# Mutating a nanobody against a FlgD Ig-like domain-containing protein

The target is a FlgD Ig-like domain-containing protein from unclassified Elusimicrobiota.

Target sequence: MAALAILCAGTLRAEGNPVQYLPGMAASGGLPREIITDLTNYPNPFDSRKPGMEGQTLISYMLAKDAKVSVEVYGLLGHRVRSWEFTAGANGGRQGSNLITWDGTNDAGRKVSKGGYLAQIVIETPETTVTAVRKIGVIH

Starting nanobody, numbered sequentially: QVQLQESGGGLVQPGGSLRLSCAASGTTIKGKPMGWYRQAPGKERELVASIFKNDVTVYAESVEGRFTISRDNVKNTLYLQMNSLKPEDTAMYYCRDMRDGSWGQGTQVTVSS

Structure prediction before any mutation:
């Protein structure tokens, strides 16, 4: 069971997947809330060769509950370039606001090439797994 | 050894439909990021549609609403349903395992009257 609405410019919409529901929210309190909302990143595109905050993009999202979160970034001509894992309850995997910084480097610490990238965000709880995808542009 | 074999291309009139298939061997496509790409003559290869874990799908704006990516995990086969085809959809179409970087050989789609 997975469904996500992707809300921002540059964000690609998830289609064909059912809306993800949180356990305990559906039957007594009205419509279930989506497990992940407000997924975006800023700036987008970003120039990874600039110093400081201008050389980074901030990936942000809201979680309805604590969850294990895996983030993987894929390039158009390549393969997975970067990944993160976050434990439930810490930044990246906590109920409420989460913020992840990407400076445009791969897992080896080297700058990725300019172009389009897709960030896969997988949210895991004991009851369900939900996936969202965000398009990120890297310029130089 | 990973092999991706595309099929289903051909010549079709504007407004027509085609269904592309990509049979995979040497890897399991379930749960993996998989994609369809296309390349028109003289242009760079571009992502058309991709499918991620839990079958979350992503489309290029130029094909959204007209193309549908899907997979059959039992047959280990990726599909691209292409409806309302336009001449600008003319290209070689490639299947790709986006995690491992493998490409298929491609199948030609030509949309012309």
């Amino acid at each position: 069971m997975a469904a996500l609405a992707i809300l921002c410019a540059g964000t690609l919409r998830a289609e064909g997947n059912p809306v993800q529901y949180l356990p305990g929210m559906a039957a007594s309190g009205g419509l279930p809330r989506e497990i992940i909302t407000d997924l975006t990143n800023y700036p987008n595109p970003f120039d990874s060769r600039k110093p400081g905050m201008e050389g980074q993009t901030l990936i942000s999202y809201m979680l309805a509950k604590d969850a294990k979160v895996s983030v993987e970034v894929y390039g158009l001509l390549g393969h997975r370039v970067r990944s993160w894992e976050f434990t439930a309850g810490a930044n990246g995997g906590r109920q409420g606001s989460n913020l992840i910084t990407w400076d445009g480097t791969n897992d080896a610490g080297r700058k990725v090439s300019k172009g389009g990238y897709l960030a896969q965000i997988v949210i895991e709880t004991p009851e369900t797994t939900v996936t969202a995808v965000r398009k990120i542009g890297v310029i130089h | 050894q990973v092999q991706l074999q595309e099929s289903g291309g051909g010549l079709v009139q504007p407004g027509g439909s085609l269904r592309l298939s990509c049979a995979a061997s040497g890897t399991t496509i379930k749960g993996k990021p998989m994609g369809w790409y296309r390349q028109a003559p003289g242009k760079e290869r571009e992502l058309v549609a991709s499918i991620f874990k839990n079958d979350v799908t992503v489309y290029a704006e130029s094909v959204e609403g007209r193309f549908t990516i899907s997979r059959d995990n039992v047959k280990n086969t990726l599909y691209l349903q292409m409806n309302s085809l336009k001449p600008e959809d003319t290209a070689m179409y490639y299947c790709r395992d986006m995690r491992d970087g493998s490409w298929g050989q491609g199948t030609q789609v030509t949309v012309s009257s």

All structures and binding effects here are computational predictions, not experimental measurements.

## Phenylalanine 52 to leucine, aspartate 55 to serine

In the binder's CDR2 loop, Phe52 rests against the target's Leu118, Gln120 and Val133, while Asp55 grazes its Glu15. Can smaller side chains do their jobs?

Result: Computed binding goes down, and the candidate cannot be placed reliably. Leucine may cover too little of the ring's patch. The starting design remains the incumbent, the best so far.

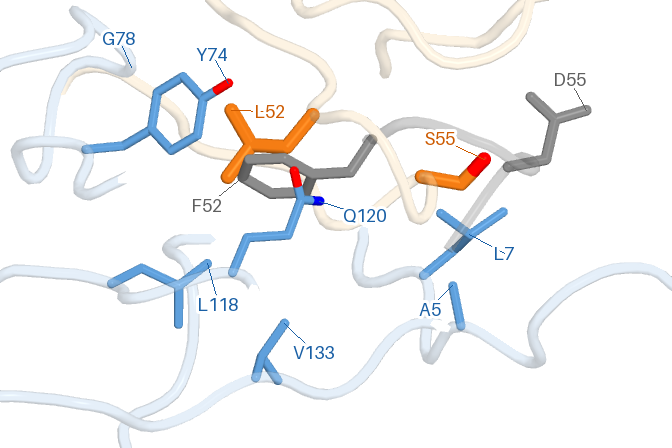
Binder Leu52 and Ser55 with target Leu118, Gln120 and Val133; old side chains are gray, new ones orange and target residues blue. Each close-up shows one of several predicted models, with close polar atoms joined by dashes; some don't hold up in repeat predictions, and the text doesn't count them.

## Methionine 98 to phenylalanine, glycine 101 to leucine

In CDR3, Met98 skims the target's Tyr74, Gly78, His79 and Arg80, and Gly101 just reaches its Gly78. What does extra bulk do?

Result: The pair is expected to hurt. No dependable pose emerges, and such light contacts do not explain why.

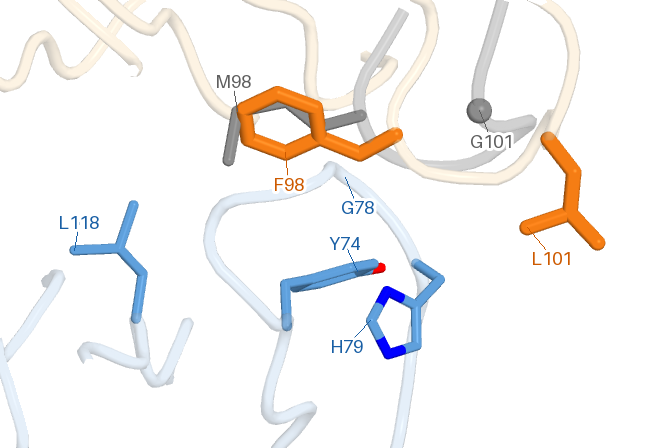
Binder Phe98 and Leu101 with target Tyr74, Gly78 and His79.

## Lysine 53 to asparagine, asparagine 54 to tyrosine

Lys53 hydrogen-bonds through its backbone to the target's Gln120 and Thr131 and leans on Val122 and Thr131. Asn54 also bonds to Thr131. How does this turn take remodelling?

Result: Computed binding falls, with the placement uncertain. Changing both neighbours may disturb the bonds around the target's Thr131.

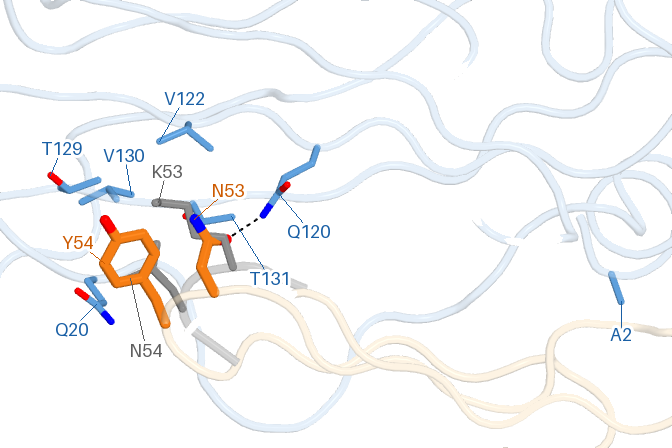
Binder Asn53 and Tyr54 with target Gln120, Val122 and Thr131.

## Phenylalanine 52 to tyrosine, valine 58 to serine

Phe52 shares the target's Val133 with the binder's Val58, which also touches target Leu12. Do hydroxyl groups belong here?

Result: These mutations are expected to hurt, and the model finds no convincing complex. Polar groups may suit this greasy surface poorly.

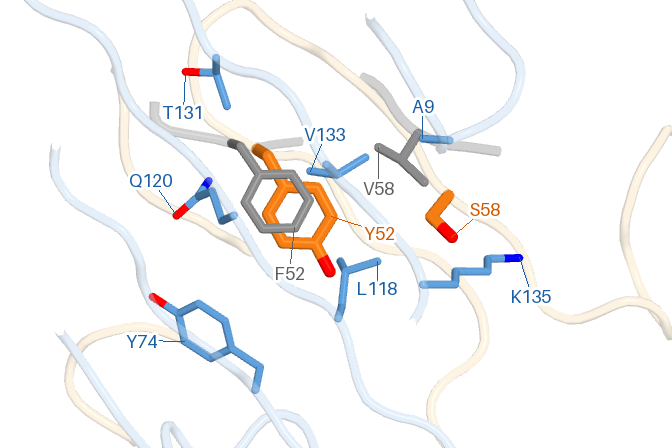
Binder Tyr52 and Ser58 with target Leu118, Gln120 and Val133.

## Lysine 53 to glutamine, tyrosine 59 to tryptophan

Lys53 lies against the target's Val122 and Thr131, and Tyr59 against its Glu15. What follows from dropping a charge and enlarging a ring?

Result: Computed binding goes up, making this the incumbent. Gln53 keeps the backbone bonds and the contact with target Val122, while Trp59 finds no consistent partner. The contacts do not explain the gain.

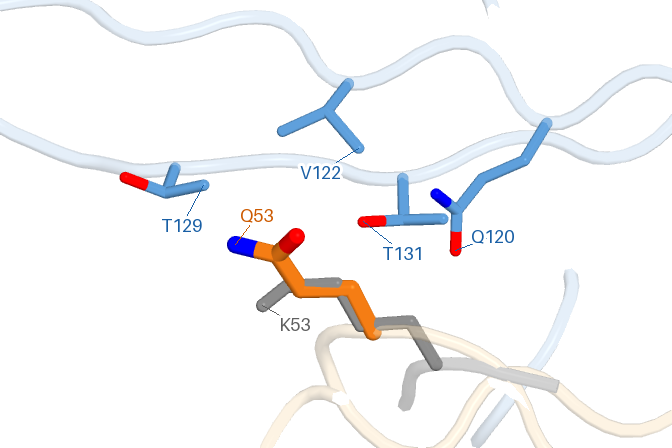
Binder Gln53 with target Gln120, Val122 and Thr131.

## Valine 58 to isoleucine, arginine 96 to phenylalanine

Val58 now touches the target's Val133. Arg96 lies along its Leu77 and Gly78, hydrogen-bonding to the Leu77 backbone. Would more hydrophobic residues fit?

Result: Down goes computed binding, without a trustworthy pose. Phenylalanine cannot supply arginine's hydrogen bond, though isoleucine could also be responsible.

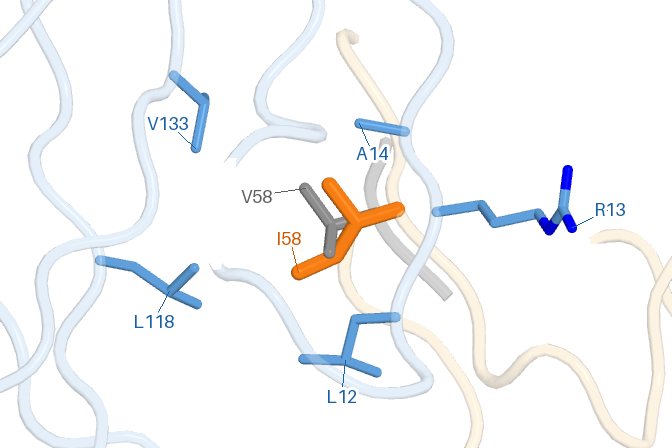
Binder Ile58 with target Leu12, Leu118 and Val133.

## Phenylalanine 52 to tyrosine, valine 56 to proline

Phe52 sits on the target's Leu118, Gln120 and Val133, and Val56 on its Thr131 and Val133. How do a hydroxyl and a stiffer backbone fare together?

Result: They are expected to hurt badly, and the binding position is unresolved. Proline may distort CDR2, adding to any cost of tyrosine.

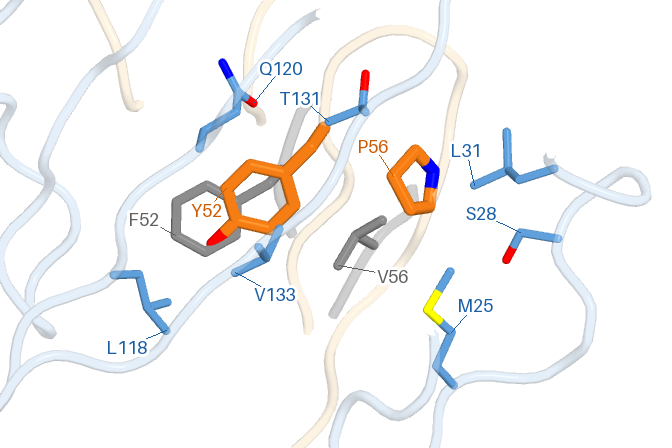
Binder Tyr52 and Pro56 with target Leu118, Thr131 and Val133.

## Phenylalanine 52 to histidine, asparagine 54 to aspartate

Beside Phe52 and its patch, Asn54 touches the target's Thr129 and hydrogen-bonds to its Thr131. Can similar shapes with different chemistry stand in?

Result: Computed binding drops sharply, leaving no reliable pose. Histidine is more polar than phenylalanine and aspartate loses the amide's hydrogen-bond donor; either could matter.

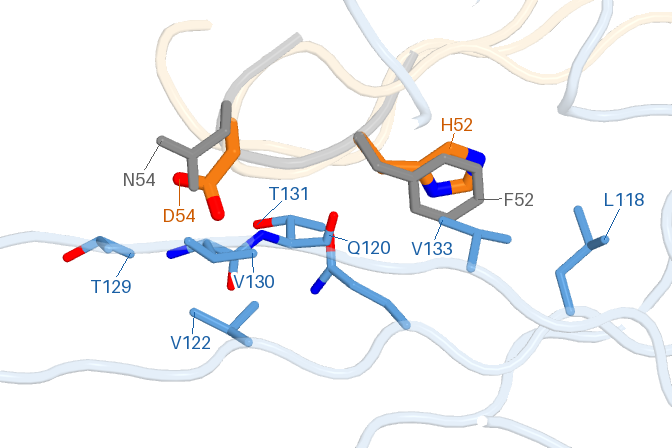
Binder His52 and Asp54, overlaid on the earlier pose, with target Leu118, Thr129 and Thr131.

## Threonine 57 to arginine

Thr57 has no lasting target contact in the incumbent. What happens with a long, positive side chain?

Result: The mutation is expected to help and is carried forward. Arg57 lies against the target's Glu15, and their backbones hydrogen-bond. Binder Val58 shifts from target Val133 to Ala14 and Leu118, and binder Glu61 reaches target Thr11. Opposite charges plausibly help seat this stretch.

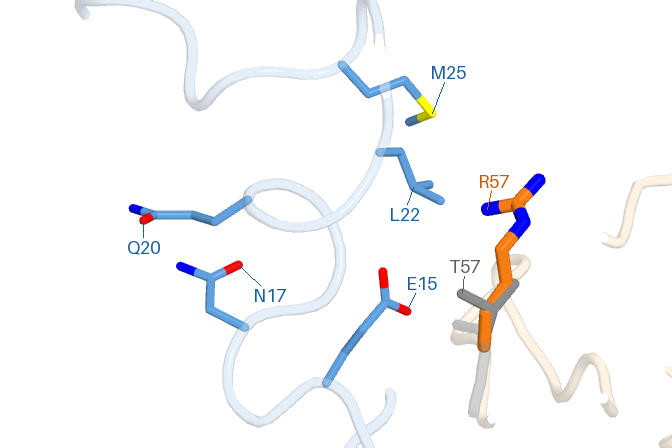
Binder Arg57 with target Glu15, Asn17 and Gln20.

## Tryptophan 59 to tyrosine, arginine 99 to histidine

Trp59 now pairs its backbone with the target's Arg13 and touches Arg13 and Glu15. Arg99 forms a salt bridge with target Glu72, near the like-charged Arg80. Will smaller residues serve?

Result: A large fall in computed binding comes with an uncertain placement. Histidine, short and mostly neutral, probably cannot keep the salt bridge, and tyrosine offers less surface.

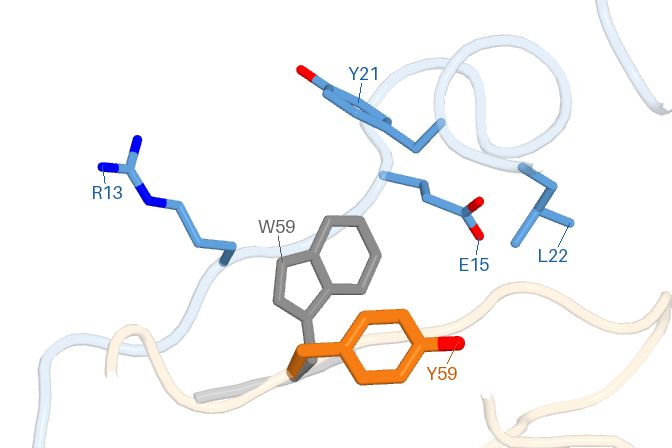
Binder Tyr59, overlaid on the earlier pose, with target Arg13 and Glu15.

## Arginine 57 to glutamate

Arg57 lies beside the target's Glu15, backbone bonded to backbone. Does the sign of its charge matter?

Result: Reversing it is expected to hurt. The bond between backbones survives, but two negative charges now sit close together, so repulsion is the likely cost.

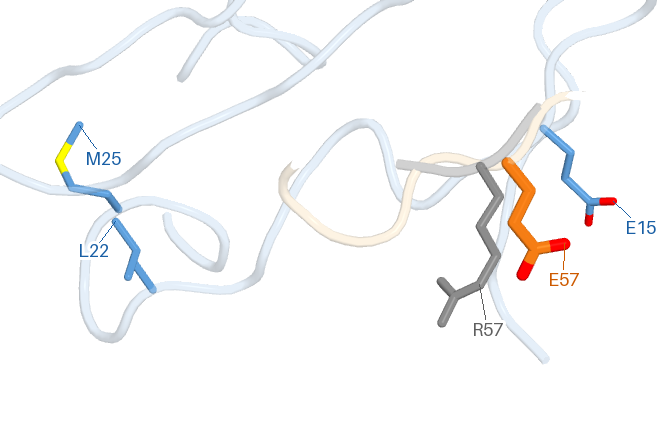
Binder Glu57 with target Glu15, Leu22 and Met25.

## Serine 50 to isoleucine, asparagine 54 to tyrosine

Ser50 brushes the target's Leu118, and Asn54 hydrogen-bonds to its Thr131 and Thr129 backbone. What do larger residues bring?

Result: Computed binding holds about level, so the incumbent stays. Ile50 still only brushes target Leu118. Tyr54 trades the hydrogen bonds for packing against target Val122 and Thr129, perhaps an even exchange.

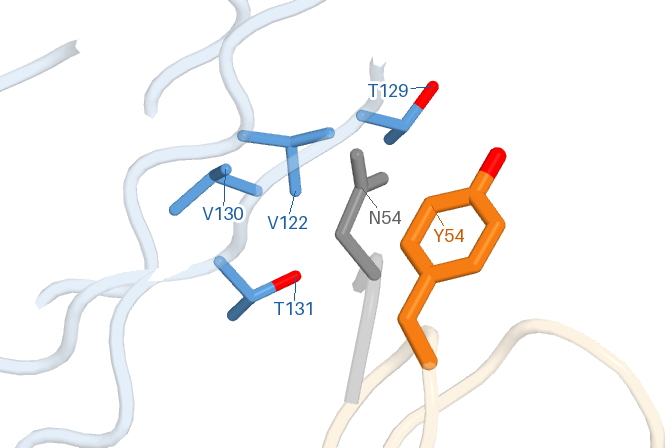
Binder Tyr54 with target Val122, Thr129 and Thr131.

## Arginine 96 to lysine

Arg96 bonds to the target's Leu77 backbone and touches its Gly78. How does a slimmer positive side chain compare?

Result: Computed binding rises, and Lys96 joins the incumbent. It nestles against target Leu77 and Gly78, though without the hydrogen bond in this model, and binder Met98 settles onto target Tyr74. Lysine may simply fit this loop more easily.

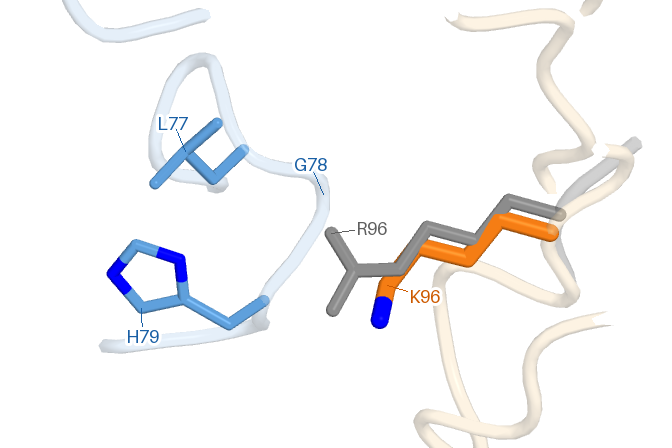
Binder Lys96 with target Leu77, Gly78 and His79.

## Serine 50 to phenylalanine, arginine 57 to phenylalanine

Ser50 scarcely reaches the target's Leu118, while Arg57 now makes a salt bridge with its Glu15. Are aromatic rings suitable here?

Result: The pair is expected to hurt greatly, and no credible pose appears. The salt bridge is no longer possible, and a rigid ring at 50 may crowd the interface.

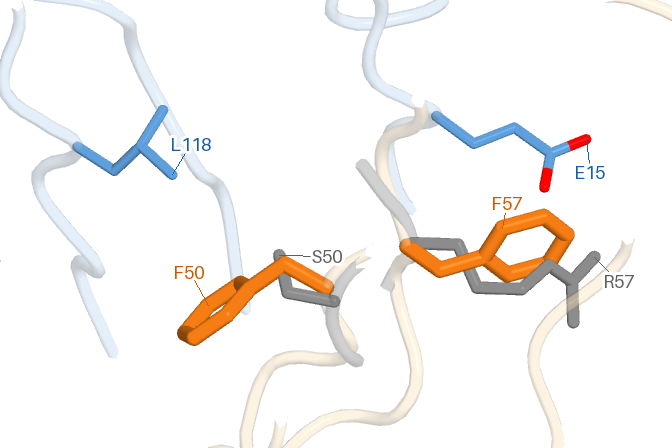
Binder Phe50 and Phe57, overlaid on the earlier pose, with target Glu15 and Leu118.

## Phenylalanine 52 to methionine, arginine 99 to lysine

Phe52 here touches the target's Tyr74 as well as Leu118, Gln120 and Val133, and Arg99 pairs with its Glu72. Is it enough to keep one hydrophobic and the other positive?

Result: Computed binding plunges, and the complex is poorly defined. Flexible methionine may be a poor substitute for a flat ring, but lysine could share the blame.

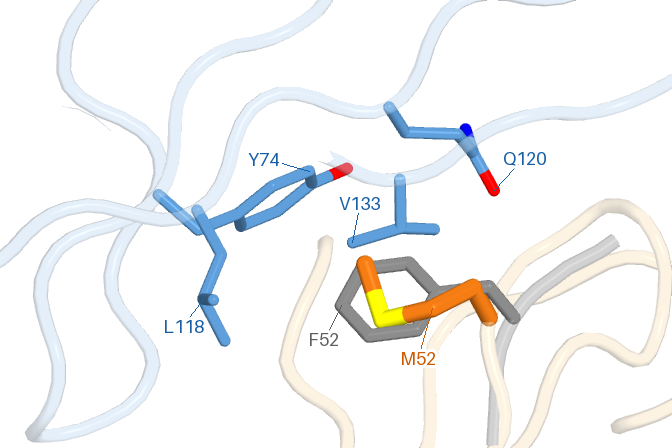
Binder Met52, overlaid on the earlier pose, with target Tyr74, Leu118, Gln120 and Val133.

## Serine 50 to methionine, asparagine 54 to glutamine

Ser50 sits at the edge of the target's Leu118, and Asn54 touches its Thr129 and bonds to Thr131. What does longer reach change?

Result: Together they are expected to help, giving a new incumbent. Met50 contacts target Leu76 and Leu118. Gln54 lies along target Thr129, Val130 and Thr131, bonding to both threonine backbones, although binder Gln53 loses its bond to Thr131. Length with flexibility seems useful, but neither mutation can take sole credit.

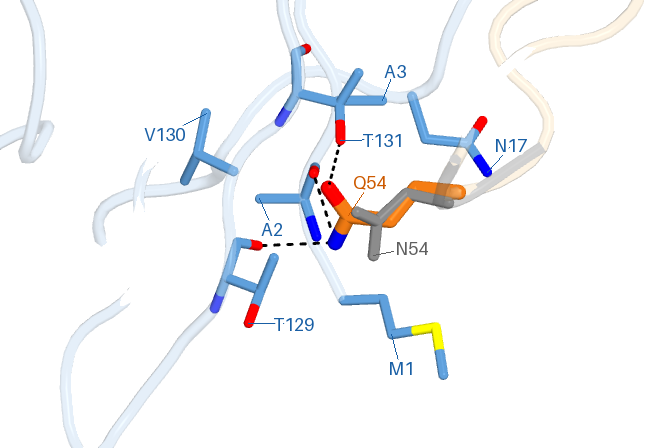
Binder Gln54 with target Thr129, Val130 and Thr131.

## Lysine 96 to leucine, arginine 99 to lysine

In the incumbent, Lys96 hydrogen-bonds to the target's Leu77 backbone and touches its Gly78, while Arg99 bridges to its Glu72. How does CDR3 respond to one less charge?

Result: The mutations are expected to hurt severely. Lys99 keeps the salt bridge, but Leu96 cannot make the hydrogen bond, and binder Tyr37 stops packing against target Leu76. That points toward position 96 without clearing Lys99.

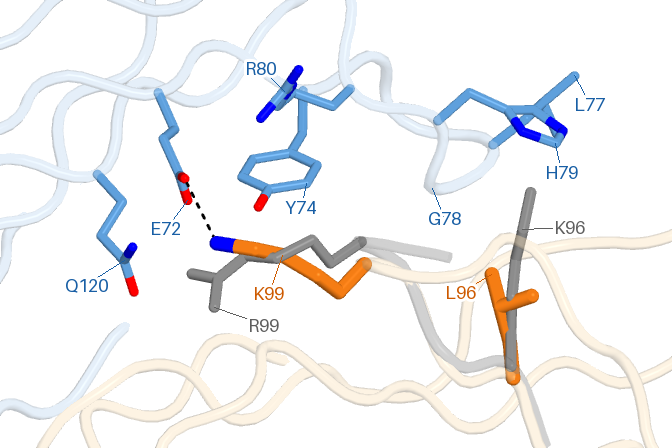
Binder Leu96 and Lys99 with target Glu72, Leu77, Gly78 and Arg80.

## Phenylalanine 52 to lysine, aspartate 55 to leucine

Phe52 covers the target's Leu118, Gln120 and Val133, and Asp55 only just meets its Glu15. What if the first becomes charged and the second hydrophobic?

Result: Computed binding goes far down, with no settled pose. Burying a charge on that largely nonpolar patch is probably costly.

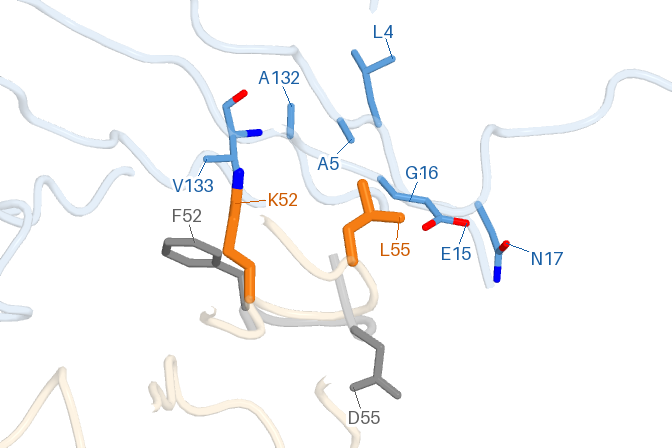
Binder Lys52 and Leu55, overlaid on the earlier pose, with target Glu15 and Val133.

## What this target wants from a binder

The best design carries Met50, Gln53, Gln54, Arg57, Trp59 and Lys96. Its computed binding is far above the start's, and its interface is modelled with confidence.

Final sequence: QVQLQESGGGLVQPGGSLRLSCAASGTTIKGKPMGWYRQAPGKERELVAMIFQQDVRVWAESVEGRFTISRDNVKNTLYLQMNSLKPEDTAMYYCKDMRDGSWGQGTQVTVSS

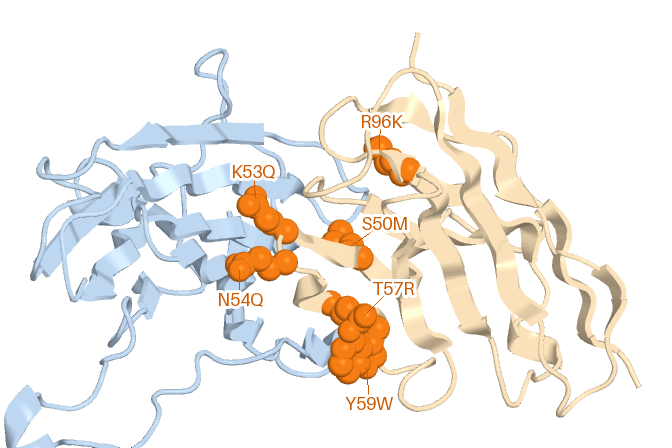
The final complex, target pale blue and binder pale orange, with changed side chains as orange spheres.

The predictions favor a hydrophobic centre in CDR2: Phe52 on the target's Leu118, Gln120 and Val133, flanked by flexible Met50 and small Val56 and Val58. Every candidate replacing Phe52 is expected to hurt, although each carries a second mutation.

Around that centre, they favor glutamines at 53 and 54, hydrogen-bonding to the target's Gln120, Thr129 and Thr131. Binder Arg57 and Trp59 pair backbones with target Glu15 and Arg13, while framework Glu61 and Glu64 form salt bridges with that Arg13.

In CDR3, they favor lysine at 96 against the target's Leu77 and Gly78, and arginine at 99 facing its Glu72. Binder Pro33 and Met98 cover target Tyr74, and binder Tyr37 bonds to the backbone of the neighbouring loop.

The clearest thing to avoid is a negative charge at 57. Paired mutations also argue, less directly, against hydrophobic residues at 96, proline at 56, and replacing Phe52 or Arg99.